Designing a minibinder against an HPt domain-containing protein from Lunatimonas

The target is an HPt domain-containing protein from Lunatimonas, or possibly one domain of it.

Target sequence: MDKPDRHEKIYDLINLEEISGGSNEFIEQMILLFLDQAENTMKGMKQALDTGNIREIRNLAHQLKPSVDNIRVEELGKTIRQVEDLAENRPNSSDLPHQVSLAMEQLAELVGQLKRDFSSLL

Starting binder sequence: MSKTKRLTPERMRELGLSEIELMARLMAIPAPDAPDADAVYDIETGSFVMSEESYDAIVAEQKRLAQ

Predicted complex (target, then binder):
């Protein structure tokens, strides 16, 4: 163990900090918007998987990209791009349900970290 | 090689678009049929890097708002 790490953070807010000049109000507003989007995305993806709604899977992955990219969640960013690509180009691949489930797991972990780190807002 | 474009600080000033405003727009929930949403802030240059499709969509929307 090289150093204490209380949270294995998978996100990074440096982009938001730079653009806002470190405004806590701006950053907090963006995190609250993202938490709402993330919860709706997990519910929507589960429902879309259950009903075979491939277009909705693609749309949800597409809509999530800017937020995930700009809070720099590298693994989730890769996974949601796989989901979008599979939904668009190989919708019948058995990899699509697998990647959607992985995206939901990664998103749940991200939501958990953000809720703990921003618990004073909740 | 993927085609990318940069929305530079100079270009943003020409369009009347602030960096904080664009970031807020990117993190808002886009419409399901929105153009490709892949714009990312590059801290080293102060530019947003994105696909050509996303760049064109942002420029077109900004021009529409200017009317």
């Amino acid at each position: 163990m090289d150093k204490p790490d209380r949270h294995e953070k998978i996100y990074d807010l440096i982009n938001l900090e730079e653009i806002s000049g470190g405004s806590n109000e701006f950053i907090e507003q963006m995190i609250l918007l993202f938490l709402d989007q993330a919860e709706n995305t997990m519910k929507g993806m589960k429902q879309a998987l259950d009903t075979g709604n491939i277009r909705e899977i693609r749309n949800l992955a597409h809509q999530l990209k800017p937020s995930v990219d700009n809070i720099r969640v590298e693994e989730l960013g890769k996974t949601i791009r796989q989901v979008e690509d599979l939904a668009e180009n190989r919708p019948n691949s058995s990899d699509l349900p697998h990647q959607v489930s992985l995206a939901m797991e990664q998103l749940a972990e991200l939501v958990g970290q953000l809720k703990r780190d921003f618990s004073s807002l909740l | 090689m993927s085609k990318t474009k940069r929305l530079t600080p100079e270009r943003m000033r020409e369009l009347g678009l602030s960096e904080i405003e664009l970031m807020a727009r990117l993190m808002a929930i886009p419409a399901p049929d929105a153009p490709d949403a892949d714009a990312v802030y590059d801290i080293e240059t102060g530019s947003f890097v994105m696909s050509e499709e996303s760049y064109d969509a942002i420029v077109a929307e900004q021009k529409r708002l200017a009317q």

All structures and binding outcomes described here are computed predictions, not measurements.

1. What happens when the neighbouring strand residues of the starting binder, our first reference, receive the mutations Val40→His and Tyr41→His? Result: the mutant is predicted to bind far worse. In the reference, Val40 rests on target Asp69, while Tyr41 lies against target Asn15, Glu18 and Ile19 and hydrogen-bonds through its backbone to Asn15 and Asn70. The mutant cannot be placed reliably on the target. Polar histidines may support this strand less well, but their separate effects are unknown.

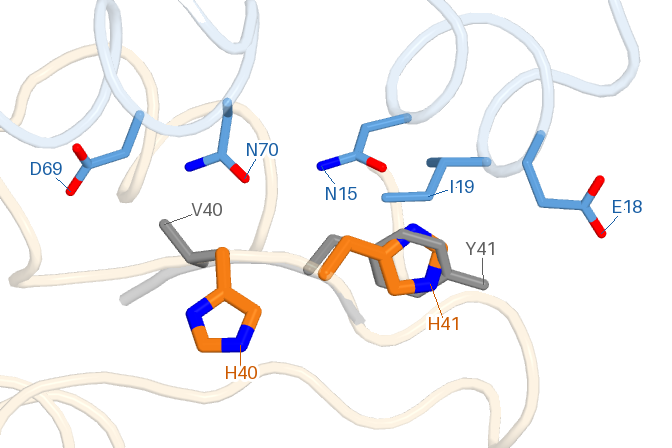
Val40→His and Tyr41→His overlaid on the reference pose, with old side chains gray, new ones orange, and target Asn15, Glu18, Ile19, Asp69 and Asn70 blue. These views use one predicted model apiece and draw its polar contacts as dashes; the description keeps to bonds found in a majority of the models.

2. How does the binder respond to Asp36→Glu with Tyr41→Ala? Result: predicted binding is greatly reduced. Loop residue Asp36 touches target His62 and forms a salt bridge with Lys65, close to the like-charged Glu84. Glutamate keeps the charge with a longer reach, whereas alanine removes the entire ring of Tyr41. Lost ring packing is a plausible cause, though there is no dependable model of the complex to check.

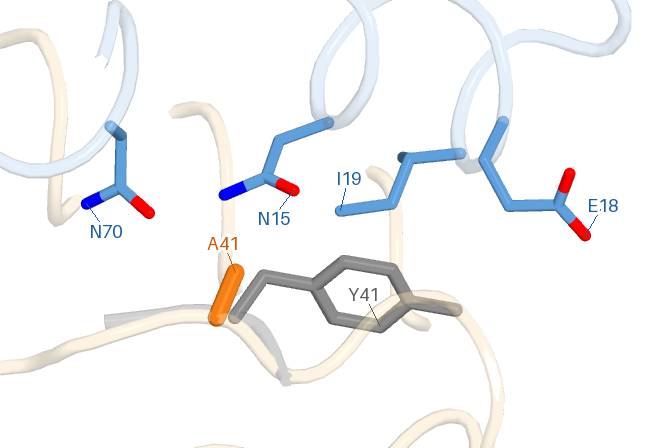
Tyr41→Ala overlaid on the reference pose beside target Asn15, Glu18, Ile19 and Asn70.

3. What do the loop mutations Ala34→Phe and Ile43→Pro do? Result: the pair is predicted to be strongly deleterious. The backbone of Ala34 hydrogen-bonds to target His62, and Ile43 sits against target Ile14 and Glu18, but neither replacement holds a consistent contact. The binder shifts: its Met27 gains target Phe34, while its Ile20 leaves target Ser20, its Pro30 loses a backbone hydrogen bond to target Gln63, and its Asp36 salt bridge breaks.

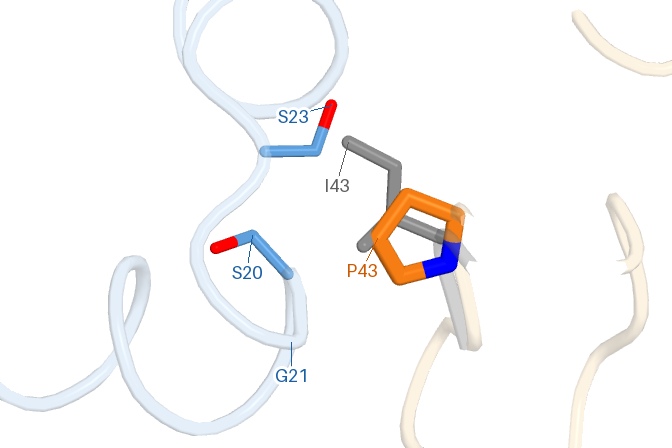
Ile43→Pro near target Ser20, Gly21 and Ser23, with the reference binder overlaid on the mutant's pose.

4. What follows from Ile20→Trp in the binder's second helix and Phe48→His in its third strand? Result: the mutant is predicted to bind much more weakly. Both original residues touch target Ile19, and Ile20 also meets target Ser20 and Phe26. No trustworthy bound arrangement emerges. Tryptophan might crowd this largely nonpolar patch, or histidine might cover it poorly.

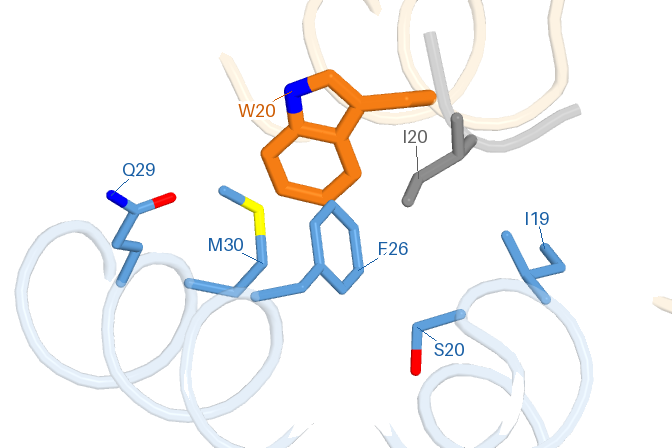
Ile20→Trp overlaid on the reference pose among target Ile19, Ser20, Phe26, Gln29 and Met30.

5. How do the polar replacements Ala39→Thr and Ile43→Asn fare in the binder's loops? Result: they are predicted to impair binding severely. Ala39 makes a backbone hydrogen bond to target Asn70, and Ile43 offers a hydrocarbon surface to target Ile14. The mutant's position is uncertain, so we can only infer that branched threonine disturbs the backbone or that asparagine is a poor partner for isoleucine.

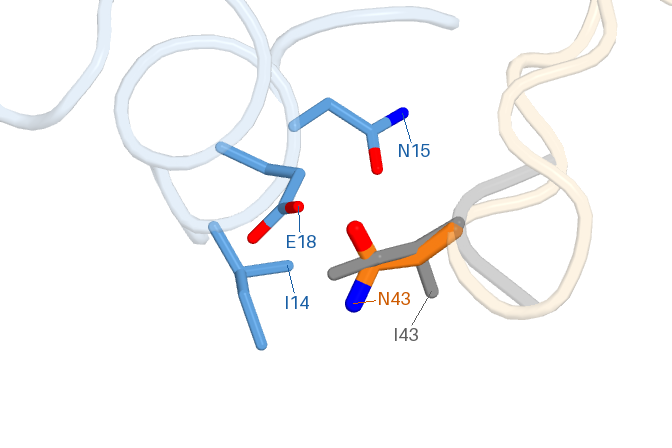
Ile43→Asn overlaid on the reference pose beside target Ile14, Asn15 and Glu18.

6. What if two binder side chains shrink, through Ile20→Val and Val40→Ala? Result: predicted binding is sharply reduced. Both stay nonpolar, but position 20 has less reach toward target Ile19, Ser20 and Phe26, and position 40 less toward target Asp69. Alanine also favors strands less than valine does, which may help explain why no convincing complex is found.

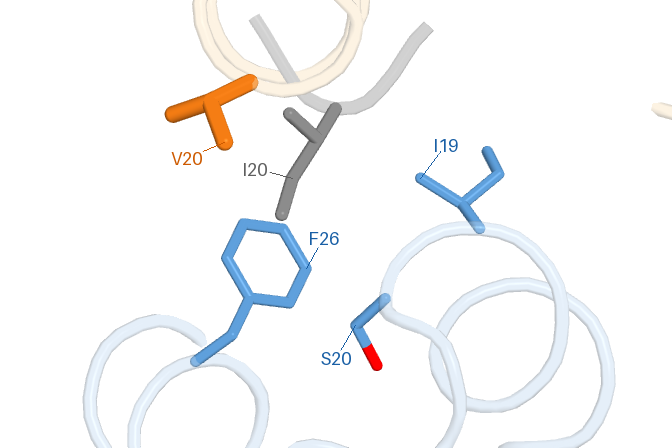
Ile20→Val overlaid on the reference pose near target Ile19, Ser20 and Phe26.

7. What if the binder gains aromatic rings, through Met27→Phe and Ala37→Phe? Result: the mutant is predicted to bind better and becomes the reference, carrying both mutations forward. On the second helix, Met27 touches target Leu16, Met30 and Ser67. Phe27 keeps these and adds target Leu33, Phe34, Asn70 and Ile71. Loop residue 37 only grazes the target before and after, so fuller filling of the mostly hydrophobic pocket around Phe27 is the likelier explanation, though it is not tested alone. Elsewhere, binder Leu26 reaches target Pro66, binder Ile29 reaches target Asn40, and binder Asp36 hydrogen-bonds to target His62. The backbone hydrogen bonds from binder Pro30 and Ala34 disappear, as does the contact of binder Pro32 with target Asn59.

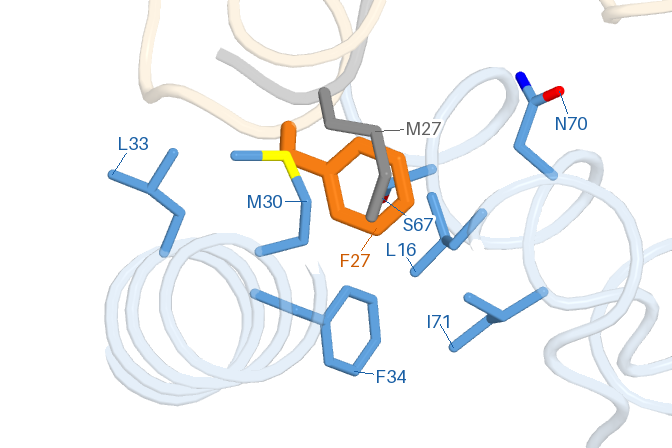
Met27→Phe among target Leu16, Met30, Leu33, Phe34, Ser67, Asn70 and Ile71.

8. How does this new reference take Ile20→Met with Tyr41→Asp? Result: the mutant is predicted to bind far more weakly. Binder Ile20 now touches only target Phe26, while Tyr41 still lies across target Asn15, Glu18 and Ile19. Aspartate would remove the ring and bring a negative charge near Glu18. That could be costly, but the mutant has no reliable placement to confirm it.

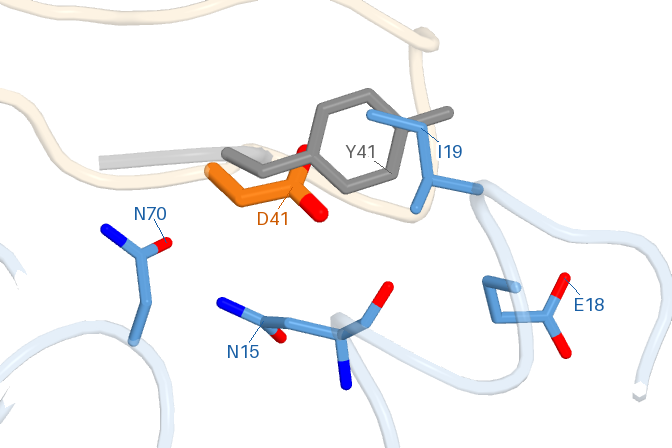
Tyr41→Asp overlaid on the reference pose beside target Asn15, Glu18, Ile19 and Asn70.

9. What is the effect of the strand mutations Val40→Ala and Phe48→Tyr? Result: they are predicted to be highly deleterious. Alanine shortens the side chain resting on target Asp69, and tyrosine adds a hydroxyl to the ring against target Ile19. The binding mode becomes uncertain. Val40→Ala also appears in mutant 6, which casts suspicion on it without isolating it.

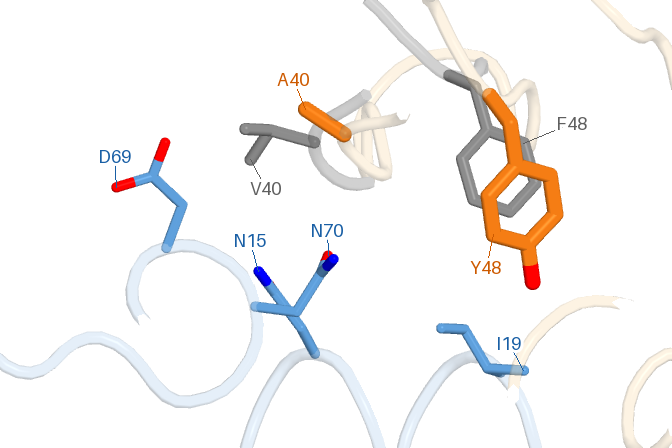
Val40→Ala and Phe48→Tyr with target Asn15, Ile19, Asp69 and Asn70.

10. Where do Ala24→Tyr and Val40→Asn lead? Result: the mutant is predicted to bind much worse. On the binder's second helix, Ala24 touches target Met30, and tyrosine extends this to Phe26, Gln29 and Leu33. Binder Asn40, however, only brushes target Asn15, Asp69 and Asn70, and binder Ile43 loses its contact with target Asn15. A loosened strand may outweigh the extra helix contacts, or the tyrosine may itself fit badly.

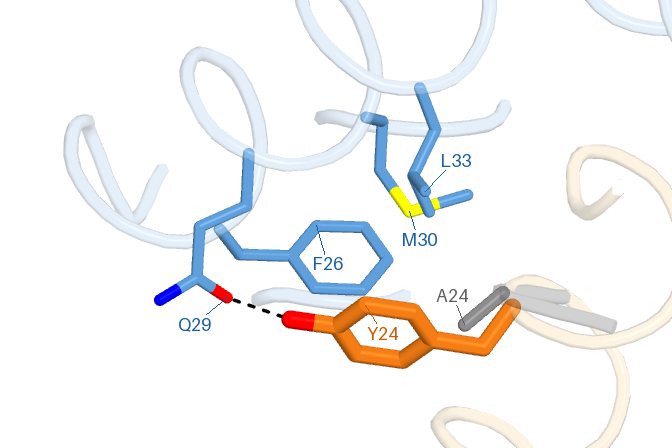
Ala24→Tyr beside target Phe26, Gln29, Met30 and Leu33.

11. What happens with Val40→Arg and Ile43→Thr? Result: predicted binding is reduced. Arginine might be expected to pair with target Asp69, but no salt bridge appears. It gives up valine's contact there and merely skims target Asn15 and Asn70. Thr43 retains isoleucine's contacts with target Ile14, Asn15 and Glu18, so the visible loss is at position 40, although threonine's smaller nonpolar surface could also matter.

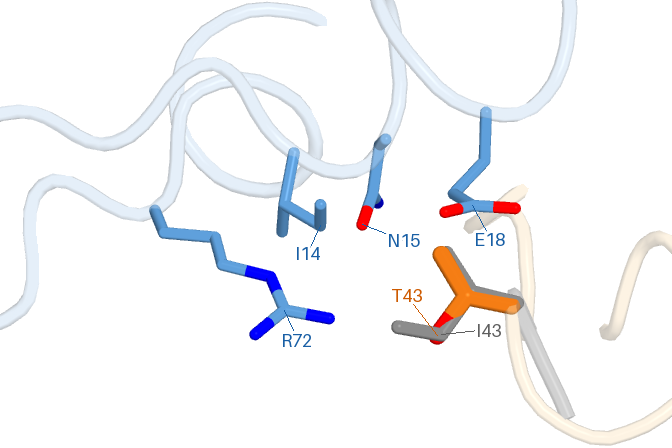
Ile43→Thr with target Ile14, Asn15, Glu18 and Arg72.

12. How does the binder fare with Tyr41→His and Phe48→Ile? Result: the pair is predicted to impair binding greatly. Both original rings lean on target Ile19, and Tyr41 also ties the strand backbone to target Asn15 and Asn70. The smaller replacements may brace this region less well, though the complex is too uncertain to show their contacts.

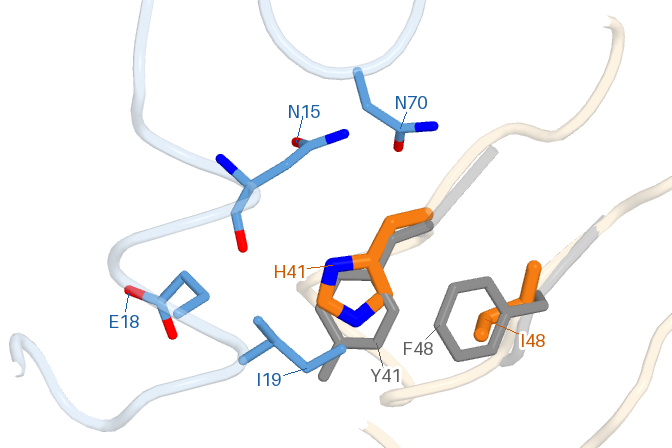
Tyr41→His and Phe48→Ile overlaid on the reference pose near target Asn15, Glu18, Ile19 and Asn70.

13. What about Val40→Trp together with Phe48→Met? Result: the mutant is predicted to bind far worse. A bulky ring replaces valine at target Asp69, and a flexible chain replaces the ring at target Ile19. No well-defined complex results. Both substitutes are hydrophobic, suggesting that shape matters at one or both positions.

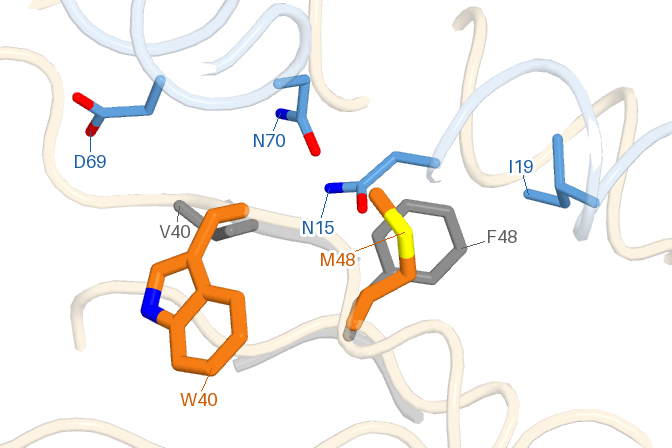
Val40→Trp and Phe48→Met overlaid on the reference pose near target Asn15, Ile19, Asp69 and Asn70.

14. What comes of Ile29→Arg with Phe48→Gln? Result: predicted binding is greatly reduced. Binder loop residue Ile29 lies against target Gln37 and Asn40, whereas arginine keeps only Asn40. Binder Gln48 still touches target Ile19, now with a polar side chain. The contacts change too little to explain so large a drop, and lost hydrophobic character may contribute.

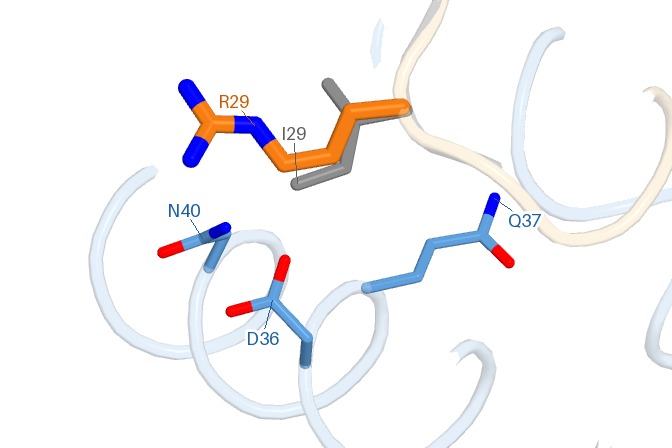
Ile29→Arg beside target Asp36, Gln37 and Asn40.

15. What comes of Ile20→Glu with Ala39→Gly? Result: the mutant is predicted to bind more tightly, and both mutations pass into the new reference. Glu20 keeps the contact with target Phe26 and adds Ile19, perhaps using the nonpolar stem of its side chain. Gly39 preserves the backbone hydrogen bond to target Asn70 and may let the loop settle more easily. Binder Met23 gains target Met30, while binder Tyr41 and Phe48 lose target Glu18 and Ile19, respectively. Neither mutation can be credited alone.

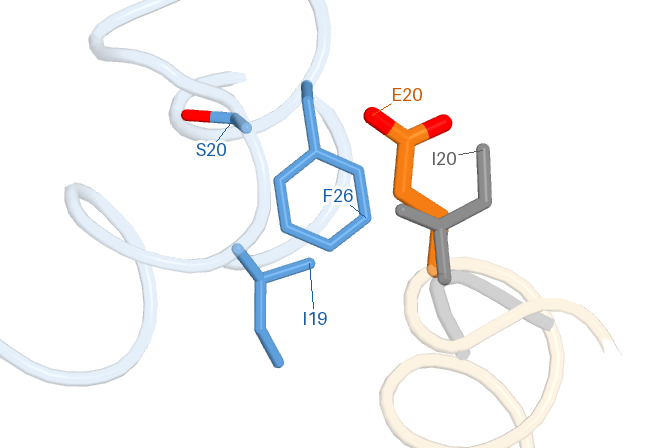
Ile20→Glu with target Ile19, Ser20 and Phe26.

16. How does this reference respond to Ile29→Gln and Tyr41→His? Result: the pair is predicted to be strongly deleterious. Binder Ile29 now spans target Asp36, Gln37 and Asn40, but glutamine scarcely reaches Gln37. His41 touches target Asn15, Glu18 and Ile19 and keeps the backbone hydrogen bond to Asn70, yet loses the one to Asn15. Binder Met23, Pro30 and Ile43 also lose target Met30, Gln63 and Asn15, respectively, suggesting a loosening across the interface.

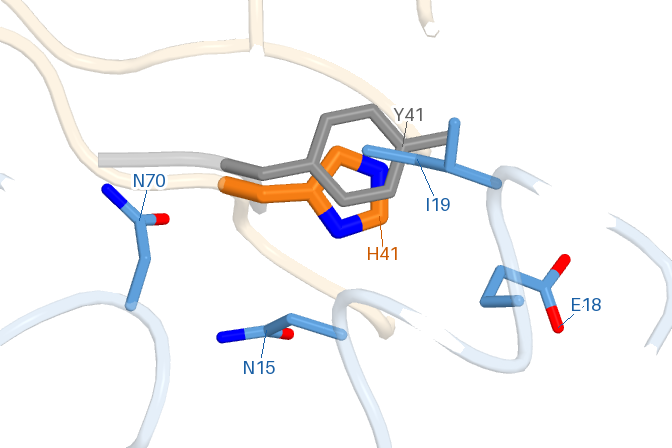
Tyr41→His beside target Asn15, Glu18, Ile19 and Asn70.

17. What do Glu19→Lys and Ala24→Ile do on the binder's second helix? Result: predicted binding is essentially unchanged, and the reference stays. Binder residue 19 touches target Ile19 with either charge, consistent with a contact that does not depend on charge. Ile24 keeps target Met30 and adds Phe26 and Gln29. As in mutant 10, broader contact from position 24 comes with no overall gain.

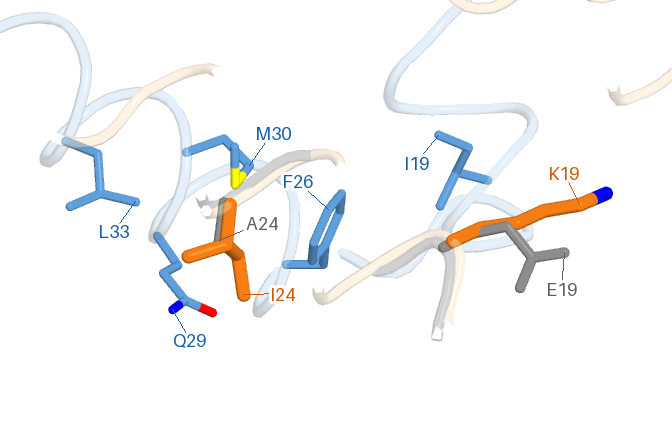
Glu19→Lys and Ala24→Ile with target Ile19, Phe26, Gln29, Met30 and Leu33.

18. What is the effect of Asp36→Ala and Ile43→Pro in the binder's loops? Result: the mutant is predicted to bind more weakly. Binder Asp36 touches and hydrogen-bonds to target His62, whereas alanine makes no lasting contact. Pro43 keeps target Glu18 but gives up Ile14 and Asn15, and binder Met23 loses target Met30. Either loop could account for the decline.

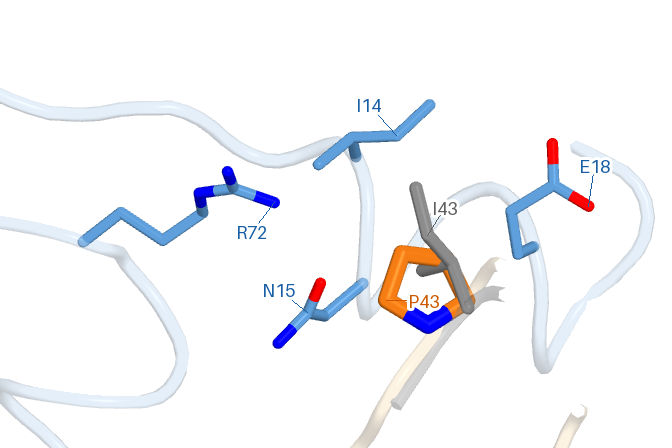
Ile43→Pro near target Ile14, Asn15, Glu18 and Arg72.

The best design overall is mutant 15, which carries Ile20→Glu, Met27→Phe, Ala37→Phe and Ala39→Gly. It is predicted to bind far better than the starting binder, and its interface is modelled with confidence.

Final binder sequence: MSKTKRLTPERMRELGLSEEELMARLFAIPAPDAPDFDGVYDIETGSFVMSEESYDAIVAEQKRLAQ

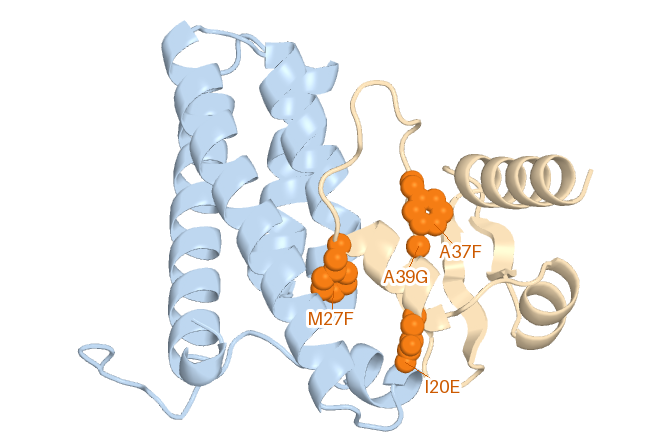
The whole final complex, with the target pale blue, the binder pale orange, and side chains that differ from the start as orange spheres.

What does this target want from a binder? The predictions favor a helix that covers its hydrophobic surface. Binder Phe27 sits among target Leu16, Met30, Leu33, Phe34 and Ile71, with binder Met23 alongside on target Leu16, Ile19, Phe26 and Met30. Nonpolar Leu26 and Ile29 extend the binder's footprint. Position 20 accepts glutamate, position 19 appears to accept either charge, and alanine suffices at 24.

The predictions also favor a binder segment whose backbone hydrogen-bonds to target Asn15 and Asn70, with a small residue at 39, valine at 40, tyrosine at 41 and isoleucine at 43. Nearby, binder Asp36 supplies a polar partner for target His62.

They argue against the replacements tried for binder Val40, Tyr41, Ile43 and Phe48, and against polar residues at 29, since every such mutant is predicted to bind worse. Phe48 is therefore worth keeping even though it no longer rests on the target in the final model. Because all mutations come in pairs, these preferences for individual positions remain inferences.